Target, an integron gene cassette protein from Burkholderia: MCRRAIGAVHREGAAMMHAHLLEMDASLSAPGFFDFLADLDCDRALDSRDAEPFDAQWMASFDEIDGDPGAVLDRPAVDALREKAFKLAFGASGHAGVAACVSDDIELIARSRLSGRTDGWPTSVLWNAYRSGRFPC

Starting nanobody, numbered sequentially along the chain: QVQLVETGGGLVQPGGSLRLSCTASGFIFKLYDTTWYRQAPGKQRELVAVISRHTGSTNYTDSVRGRFTISRDNTKNMVYLQMNSLKPEDTAVYYCNVPKSDSWGQGTQVTVSS

Structure prediction before any mutation:
Amino acid sequence: MCRRAIGAVHREGAAMMHAHLLEMDASLSAPGFFDFLADLDCDRALDSRDAEPFDAQWMASFDEIDGDPGAVLDRPAVDALREKAFKLAFGASGHAGVAACVSDDIELIARSRLSGRTDGWPTSVLWNAYRSGRFPC
Amino acid sequence: QVQLVETGGGLVQPGGSLRLSCTASGFIFKLYDTTWYRQAPGKQRELVAVISRHTGSTNYTDSVRGRFTISRDNTKNMVYLQMNSLKPEDTAVYYCNVPKSDSWGQGTQVTVSS
């Protein structure tokens, strides 16, 4: 099964999901994408993420995506993105907690996009913060 | 006070396995990511693994990926590091830590030698 007829049925959806992940990968790979983490007060930032309403909004987005089988269609690509983000964020911040948060955010954003939720909270708050050089909190 | 106590270290031959445990107290454990670090003689501490408090997702340094597994049990306030296929370069003192804390335990020595 080299993805002939079955692949054709999924090809449009896979190509669109692939394009969303390629855009994220290109952004993460841009020089200096995480440079803003070098000056972050990491402990204060993590405290802000644990506070309401941020924590509740994050968990609600995760719960919605976790219940959607479409959000796992390209698991190896999602795993690669989160690993890249973790390494880059740890290199920029020196802080494992911040790097873990970044990695989790990238997975949530990627899965949200794969499920067709490109205008939801993960994009409007999380992805846009990263693209603007800010740690989401 | 945050207290972290590591156990499970020892002497093992190359290719062997060990399971490290870390008992946490003095804070609300489930609210924190937890990490394992290691420090070989004459080297700086390096990150080994981290596990997310929210999702249970894990991240590893490249040198241990596929060989080590971090896990946690929030009901017991425990974090674990299962170490398989051990190599001499894994010889180090291993520490668990929560990223927001400057508190470190005494660590547990892992020695991989034939």
């Amino acid at each position: 099964m080299c993805r002939r007829a079955i692949g054709a049925v999924h090809r449009e959806g896979a190509a669109m999901m692939h394009a969303h992940l390629l855009e994220m990968d290109a952004s993460l790979s841009a020089p200096g994408f995480f440079d803003f983490l070098a000056d972050l007060d990491c402990d204060r930032a993590l405290d802000s993420r644990d506070a309401e309403p941020f924590d509740a909004q994050w968990m609600a987005s995760f719960d919605e995506i976790d219940g959607d089988p479409g959000a796992v269609l390209d698991r190896p690509a999602v795993d690669a993105l989160r690993e890249k983000a973790f390494k880059l964020a740890f290199g920029a911040s020196g802080h494992a907690g911040v790097a873990a948060c970044v990695s989790d955010d990238i997975e949530l954003i990627a899965r949200s996009r794969l499920s067709g939720r490109t205008d939801g909270w993960p994009t409007s708050v999380l992805w846009n913060a990263y693209r603007s050089g800010r740690f989401p909190c | 006070q945050v207290q972290l106590v590591e156990t499970g270290g020892g002497l093992v031959q190359p290719g062997g396995s060990l399971r490290l445990s870390c008992t946490a107290s003095g804070f609300i454990f489930k609210l924190y990511d937890t990490t394992w670090y290691r420090q070989a003689p004459g080297k700086q501490r390096e990150l080994v693994a981290v596990i997310s408090r929210h999702t249970g997702s894990t991240n590893y340094t490249d040198s241990v990926r596929g060989r080590f597994t971090i896990s946690r049990d929030n009901t017991k306030n425990m974090v674990y590091l299962q170490m398989n296929s051990l190599k001499p370069e894994d010889t180090a003192v291993y520490y668990c830590n929560v990223p927001k804390s400057d508190s470190w335990g005494q660590g547990t020595q892992v020695t991989v030698s034939s």

Every structure and effect on binding described here was computed rather than measured.

## Candidate 1

The binder received two substitutions, R to E at position 53 and T to S at position 58. R53 had formed a salt bridge with target D50, while T58 only grazed target R82. The candidate was predicted to bind more weakly, leaving the starting design as the current lead. No reliable pose emerged. Repulsion between E53 and target D50 was a plausible cause, though neither substitution was tested alone.

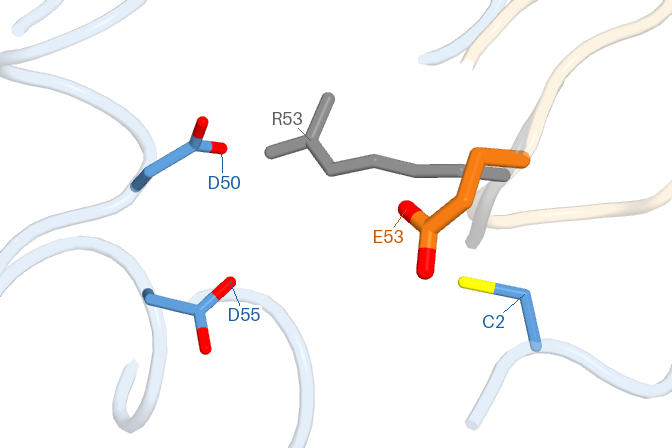
R to E at position 53 near target D50 and D55, with the old side chain gray, the new one orange and target residues blue. The close-ups each come from a single predicted structure, whose polar contacts are dashed; the discussion ignores those that don't recur across predictions.

## Candidate 2

Binder S57 hydrogen-bonded to target R82. With S to R at position 57, the design was more likely to bind, by the model, and became the current lead. The arginine lay against target F62, R82 and E107 and formed salt bridges with D66 and E107. Reaching these acidic groups probably outweighed repulsion from nearby target R111.

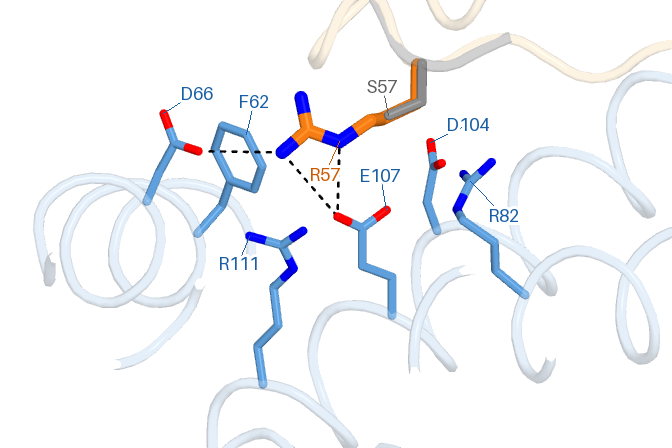
S to R at position 57 among target F62, D66, R82, E107 and R111.

## Candidate 3

N to F at position 59 replaced an amide that touched target F86 and hydrogen-bonded to R82 and S103. Predicted binding tightened, and the substitution was kept. The ring packed against target F86 and K87, suggesting that burying nonpolar surface was worth more here than the lost hydrogen bonds.

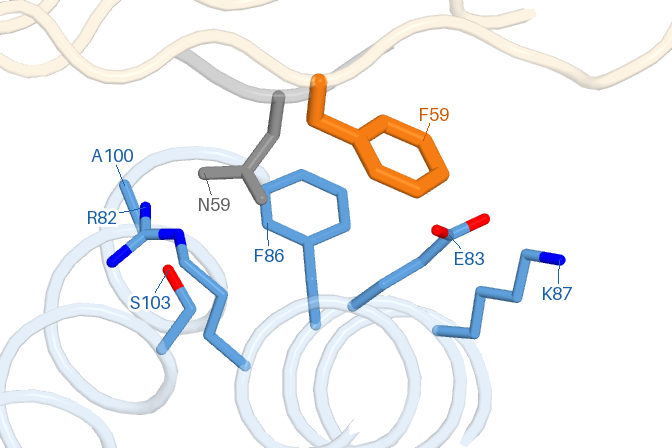
N to F at position 59 near target R82, F86, K87 and S103.

## Candidate 4

This candidate combined V to N at position 50, H to R at position 54 and P to D at position 99. On the target, the valine had touched F86, the histidine M59, and the proline H95 and G97. The design was predicted to bind more tightly, and all three were carried forward.

Binder N50 stayed against target F86. R54 formed salt bridges with target D50 and D55 while resting on W58 and M59, and D99 made backbone-mediated hydrogen bonds with target H95 and G97. Binder T35 also reached target A96. The added charge pairing may have helped, but no single substitution could be credited.

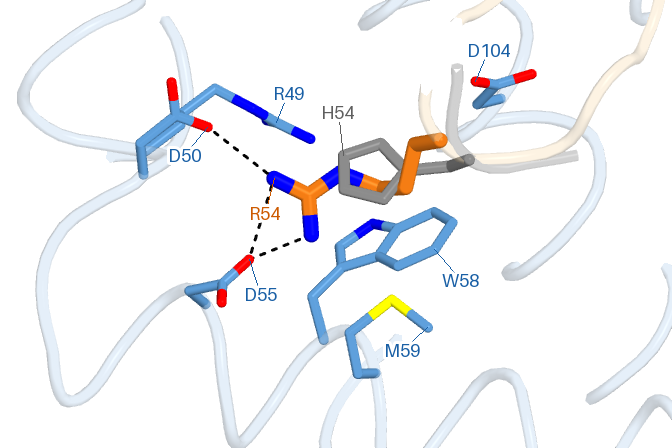
H to R at position 54 beside target D50, D55, W58 and M59.

## Candidate 5

T to P at position 55 altered a residue that touched target W58 and F62 and hydrogen-bonded to D104. By the model, this candidate was far less likely to bind, and it was dropped. It could not be placed reliably on the target. Proline, with its restricted backbone and missing amide hydrogen, may have distorted the binder's CDR2 loop.

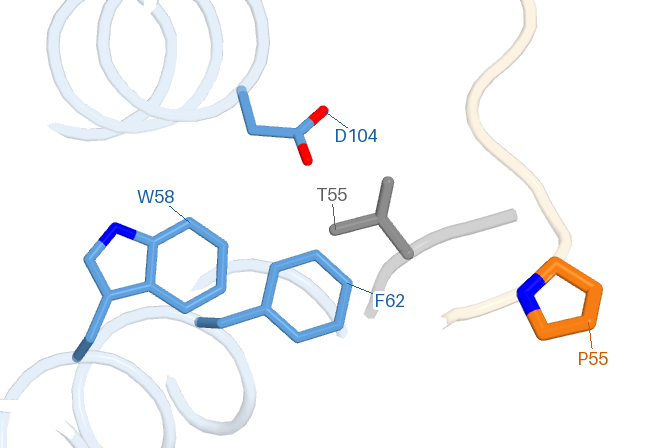
T to P at position 55, overlaid on the earlier pose beside target W58, F62 and D104.

## Candidate 6

L to D at position 31 was paired with T to V at position 55. L31 had no persistent target contact, while T55 met target W58, F62 and D104. The pair was predicted to bind more tightly and became the current lead.

Binder D31 made no lasting contact either, though D33 now touched target G97. V55 gave up the hydrogen bond to target D104 but stayed against W58 and F62. Valine resembles threonine with a methyl in place of the hydroxyl, which may have suited these aromatic neighbours, although its effect was not isolated.

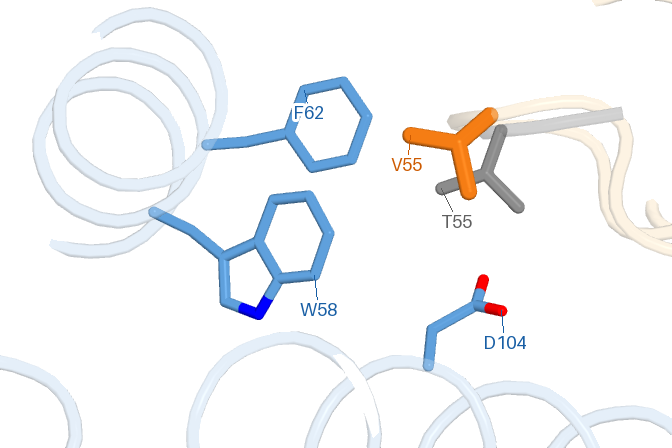
T to V at position 55 beside target W58, F62 and D104.

## Candidate 7

The substitutions were I to D at position 28, R to K at position 53 and K to R at position 100. I28 had no regular partner, R53 paired with target D50, and K100 touched target L46 while bridging D47 and D50. Predicted binding was about the same, so the current lead stood. D28 remained unengaged, and R100 added a hydrogen bond to the backbone of target L46. The salt bridges all survived, which probably explained the tie.

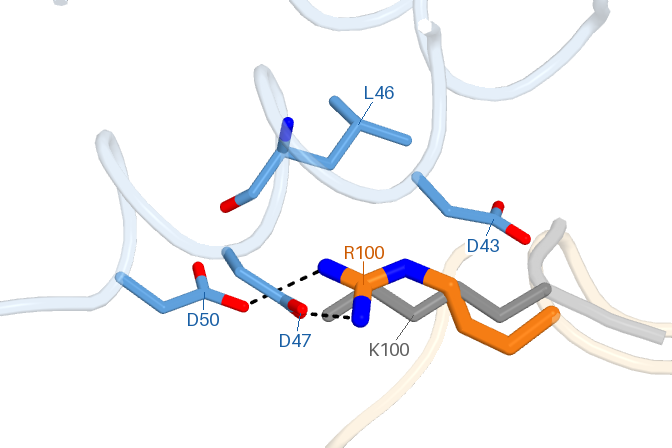
K to R at position 100 near target L46, D47 and D50.

## Candidate 8

K to R at position 100, the lysine facing target L46, D47 and D50, was next made alone. The design was about as likely to bind, by the model, and was not adopted. Arginine retained those partners and reached target D43, while binder D33 lost target G97 and binder D99 lost its bond to target H95. Either positive side chain seemed adequate.

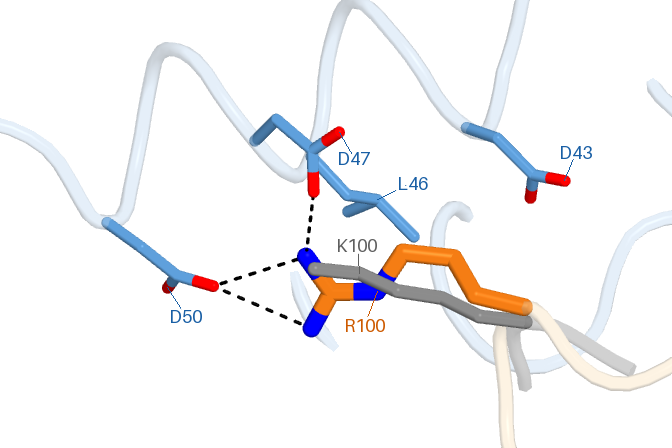
K to R at position 100 with target D43, L46, D47 and D50.

## Candidate 9

T to S at position 35 accompanied F to L at position 59. T35 had touched target A96, and F59 had covered target E83, F86 and K87. Predicted to bind far more weakly, the candidate was set aside. With no dependable pose, contacts could not explain the result, though both smaller side chains may have packed less fully.

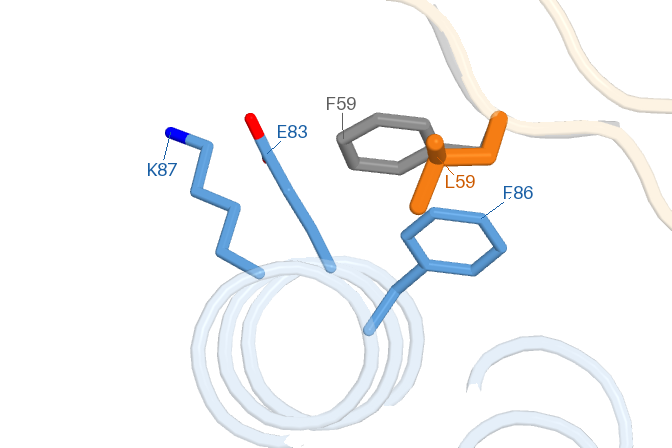
F to L at position 59, overlaid on the earlier pose near target E83, F86 and K87.

## Candidate 10

CDR2 received V to G at position 55, R to P at position 57 and F to I at position 59. On the target, the valine had contacted W58 and F62, the arginine R82 and E107, and the phenylalanine E83, F86 and K87. The model rated this design far less likely to bind, and the current lead stayed. Its pose was unresolved. Lost packing, lost charge and an altered backbone could each have contributed.

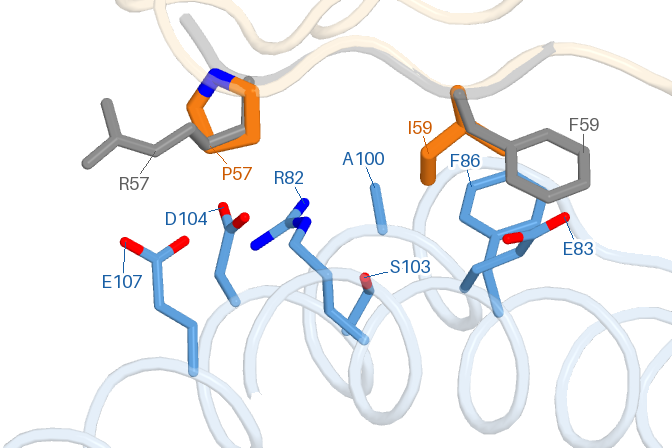
R to P at position 57 and F to I at position 59, overlaid on the earlier pose near target R82, F86 and E107.

## Candidate 11

R to L at position 53 and R to Y at position 57 replaced the salt-bridge partners of target D50 and E107, respectively. Binding was predicted to be much weaker, and neither was kept. L53 scarcely reached target D50. Y57 packed against target R82, D104 and E107 and hydrogen-bonded to E107 and R111, but these neutral contacts apparently could not make up for the missing charge pairs.

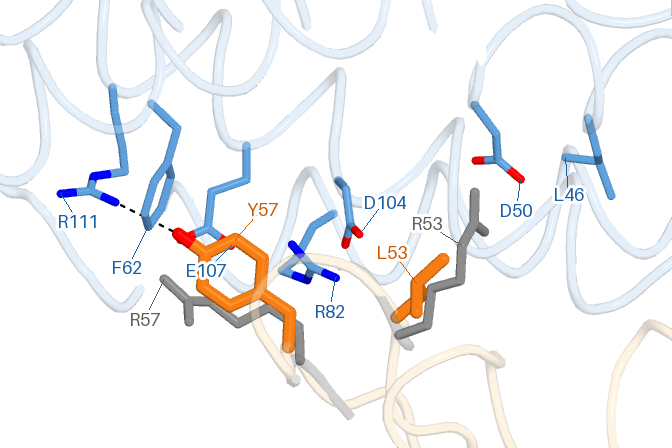
R to L at position 53 and R to Y at position 57 near target D50, R82, E107 and R111.

## Candidate 12

Binder T35 rested against target A96. With T to I at position 35, the design was predicted to bind more weakly and was discarded. Isoleucine still touched target A96, as binder L47 now did, but binder D33 lost target G97 and binder F59 lost target E83. The extra bulk may have nudged the surfaces out of register.

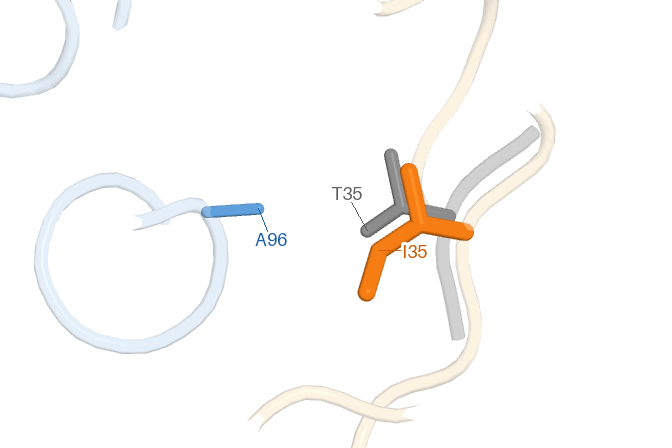
T to I at position 35 beside target A96.

## Candidate 13

This candidate carried N to W at position 50, R to K at position 57 and F to M at position 59. N50 had touched target F86, R57 target R82 and E107, and F59 target E83, F86 and K87. It was far less likely to bind, by the model, and went no further.

W50 contacted target F86 and A100. K57 kept the bridge to target E107 but sat near positive R75 and R82, and M59 lost target K87. Binder D33, T35 and S52 also lost their contacts with target G97, A96 and D104, respectively. Crowding by tryptophan was one possible cause, inseparable from the other substitutions.

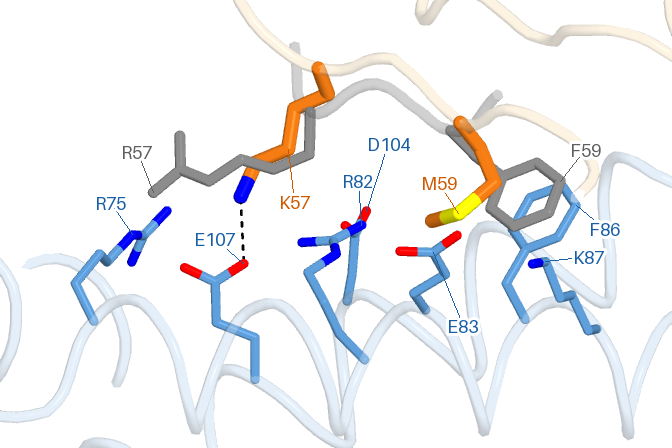
R to K at position 57 and F to M at position 59 near target R75, R82, F86, K87 and E107.

## Candidate 14

R to K at position 53 changed only a binder residue paired with target D50. Predicted binding hardly moved, and the current lead remained. Lysine formed the same salt bridge, suggesting that charge mattered more here than shape.

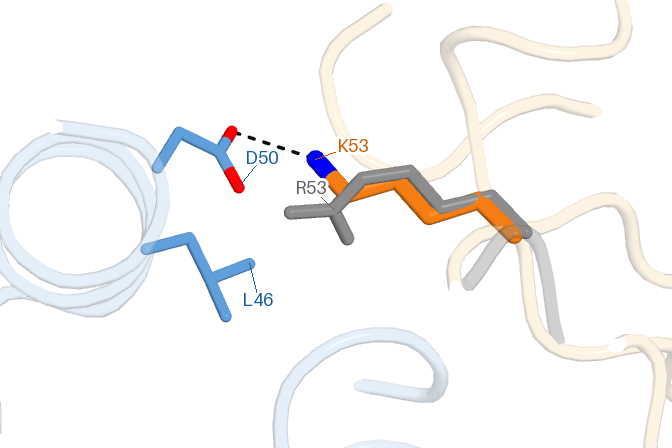
R to K at position 53 near target L46 and D50.

## Candidate 15

T to N at position 34 affected a CDR1 residue with no sustained target contact. The candidate was about equally likely to bind, by the model, and was not retained. Although binder K100 slipped off target L46, N34 itself stayed out of contact, probably explaining the tolerance.

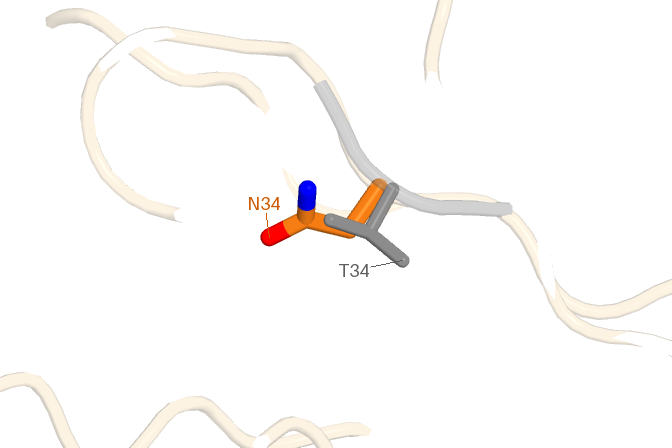
T to N at position 34, with no target residue near enough to draw.

## Candidate 16

R to K at position 53 was combined with K to R at position 100. Both old residues had paired with target D50, and K100 also met target L46 and D47. Predicted binding was essentially unchanged, so the current lead held. K53 bridged to target D50, while R100 kept only target L46 and D47. Each acid still had a positive partner, which seemed sufficient.

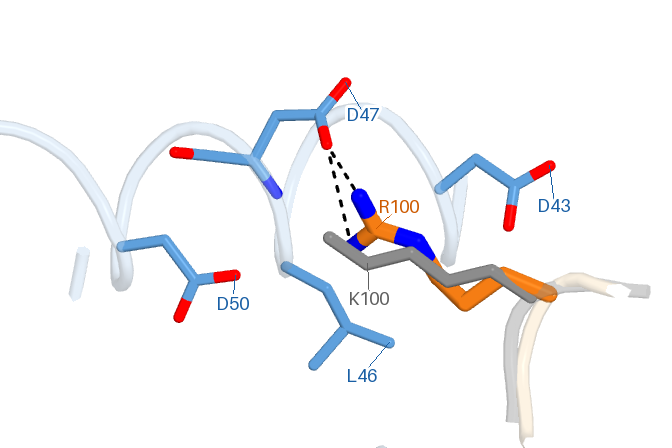
K to R at position 100 beside target L46, D47 and D50.

## Candidate 17

R to N at position 54 replaced the arginine that bridged target D50 and D55 and lay across W58 and M59. The design was predicted to bind far more weakly and was rejected. Asparagine merely brushed target D104, apparently lacking both the reach and the charge that this site favored.

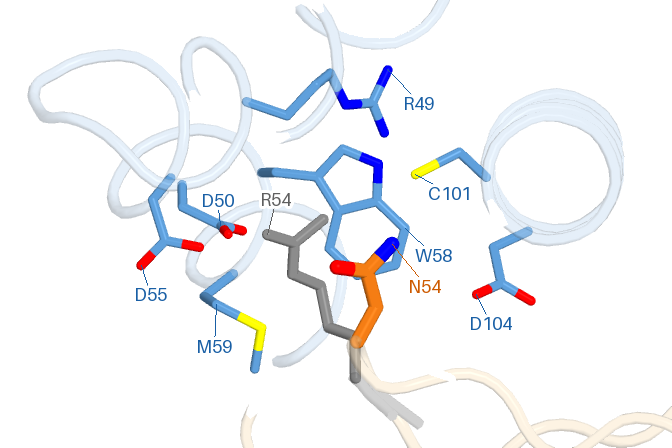
R to N at position 54 near target D50, D55, W58, M59 and D104.

## The final design

Candidate 6 was the best overall, with a confidently modelled interface, and was predicted to bind far more tightly than the starting nanobody. Its accumulated substitutions gave it D31, N50, R54, V55, R57, F59 and D99.

Final sequence: QVQLVETGGGLVQPGGSLRLSCTASGFIFKDYDTTWYRQAPGKQRELVANISRRVGRTFYTDSVRGRFTISRDNTKNMVYLQMNSLKPEDTAVYYCNVDKSDSWGQGTQVTVSS

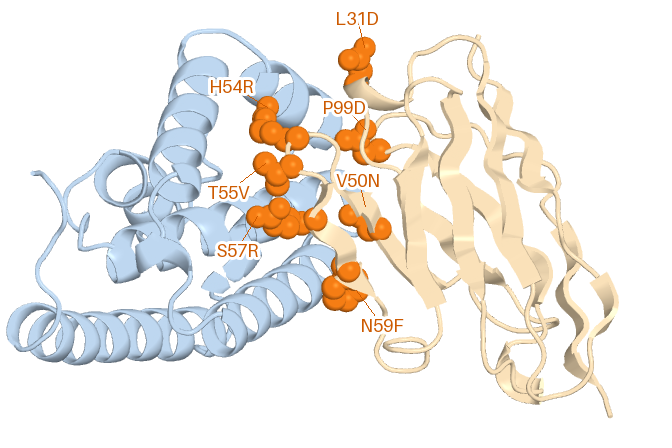
The final complex, with the target pale blue, the binder pale orange and side chains that differ from the start as orange spheres.

## What the predictions favored

The predictions favored positive binder residues opposite the target's acids: arginine at 54 for target D50 and D55, arginine at 57 for target E107, and either lysine or arginine at 53 and 100 for the patch formed by target D47 and D50. They also favored phenylalanine at 59 against target F86 and K87, and a compact branched residue such as valine at 55 against target W58 and F62. Binder S52, D99 and the framework residues L47, D62 and R65 supplied further contacts whose individual worth was untested.

The predictions argued against a short neutral residue at 54, proline at 55 and the bulkier isoleucine at 35. Removing the positive charge at 53 or 57, or the ring at 59, also accompanied weaker predicted binding, though only in combination with other substitutions.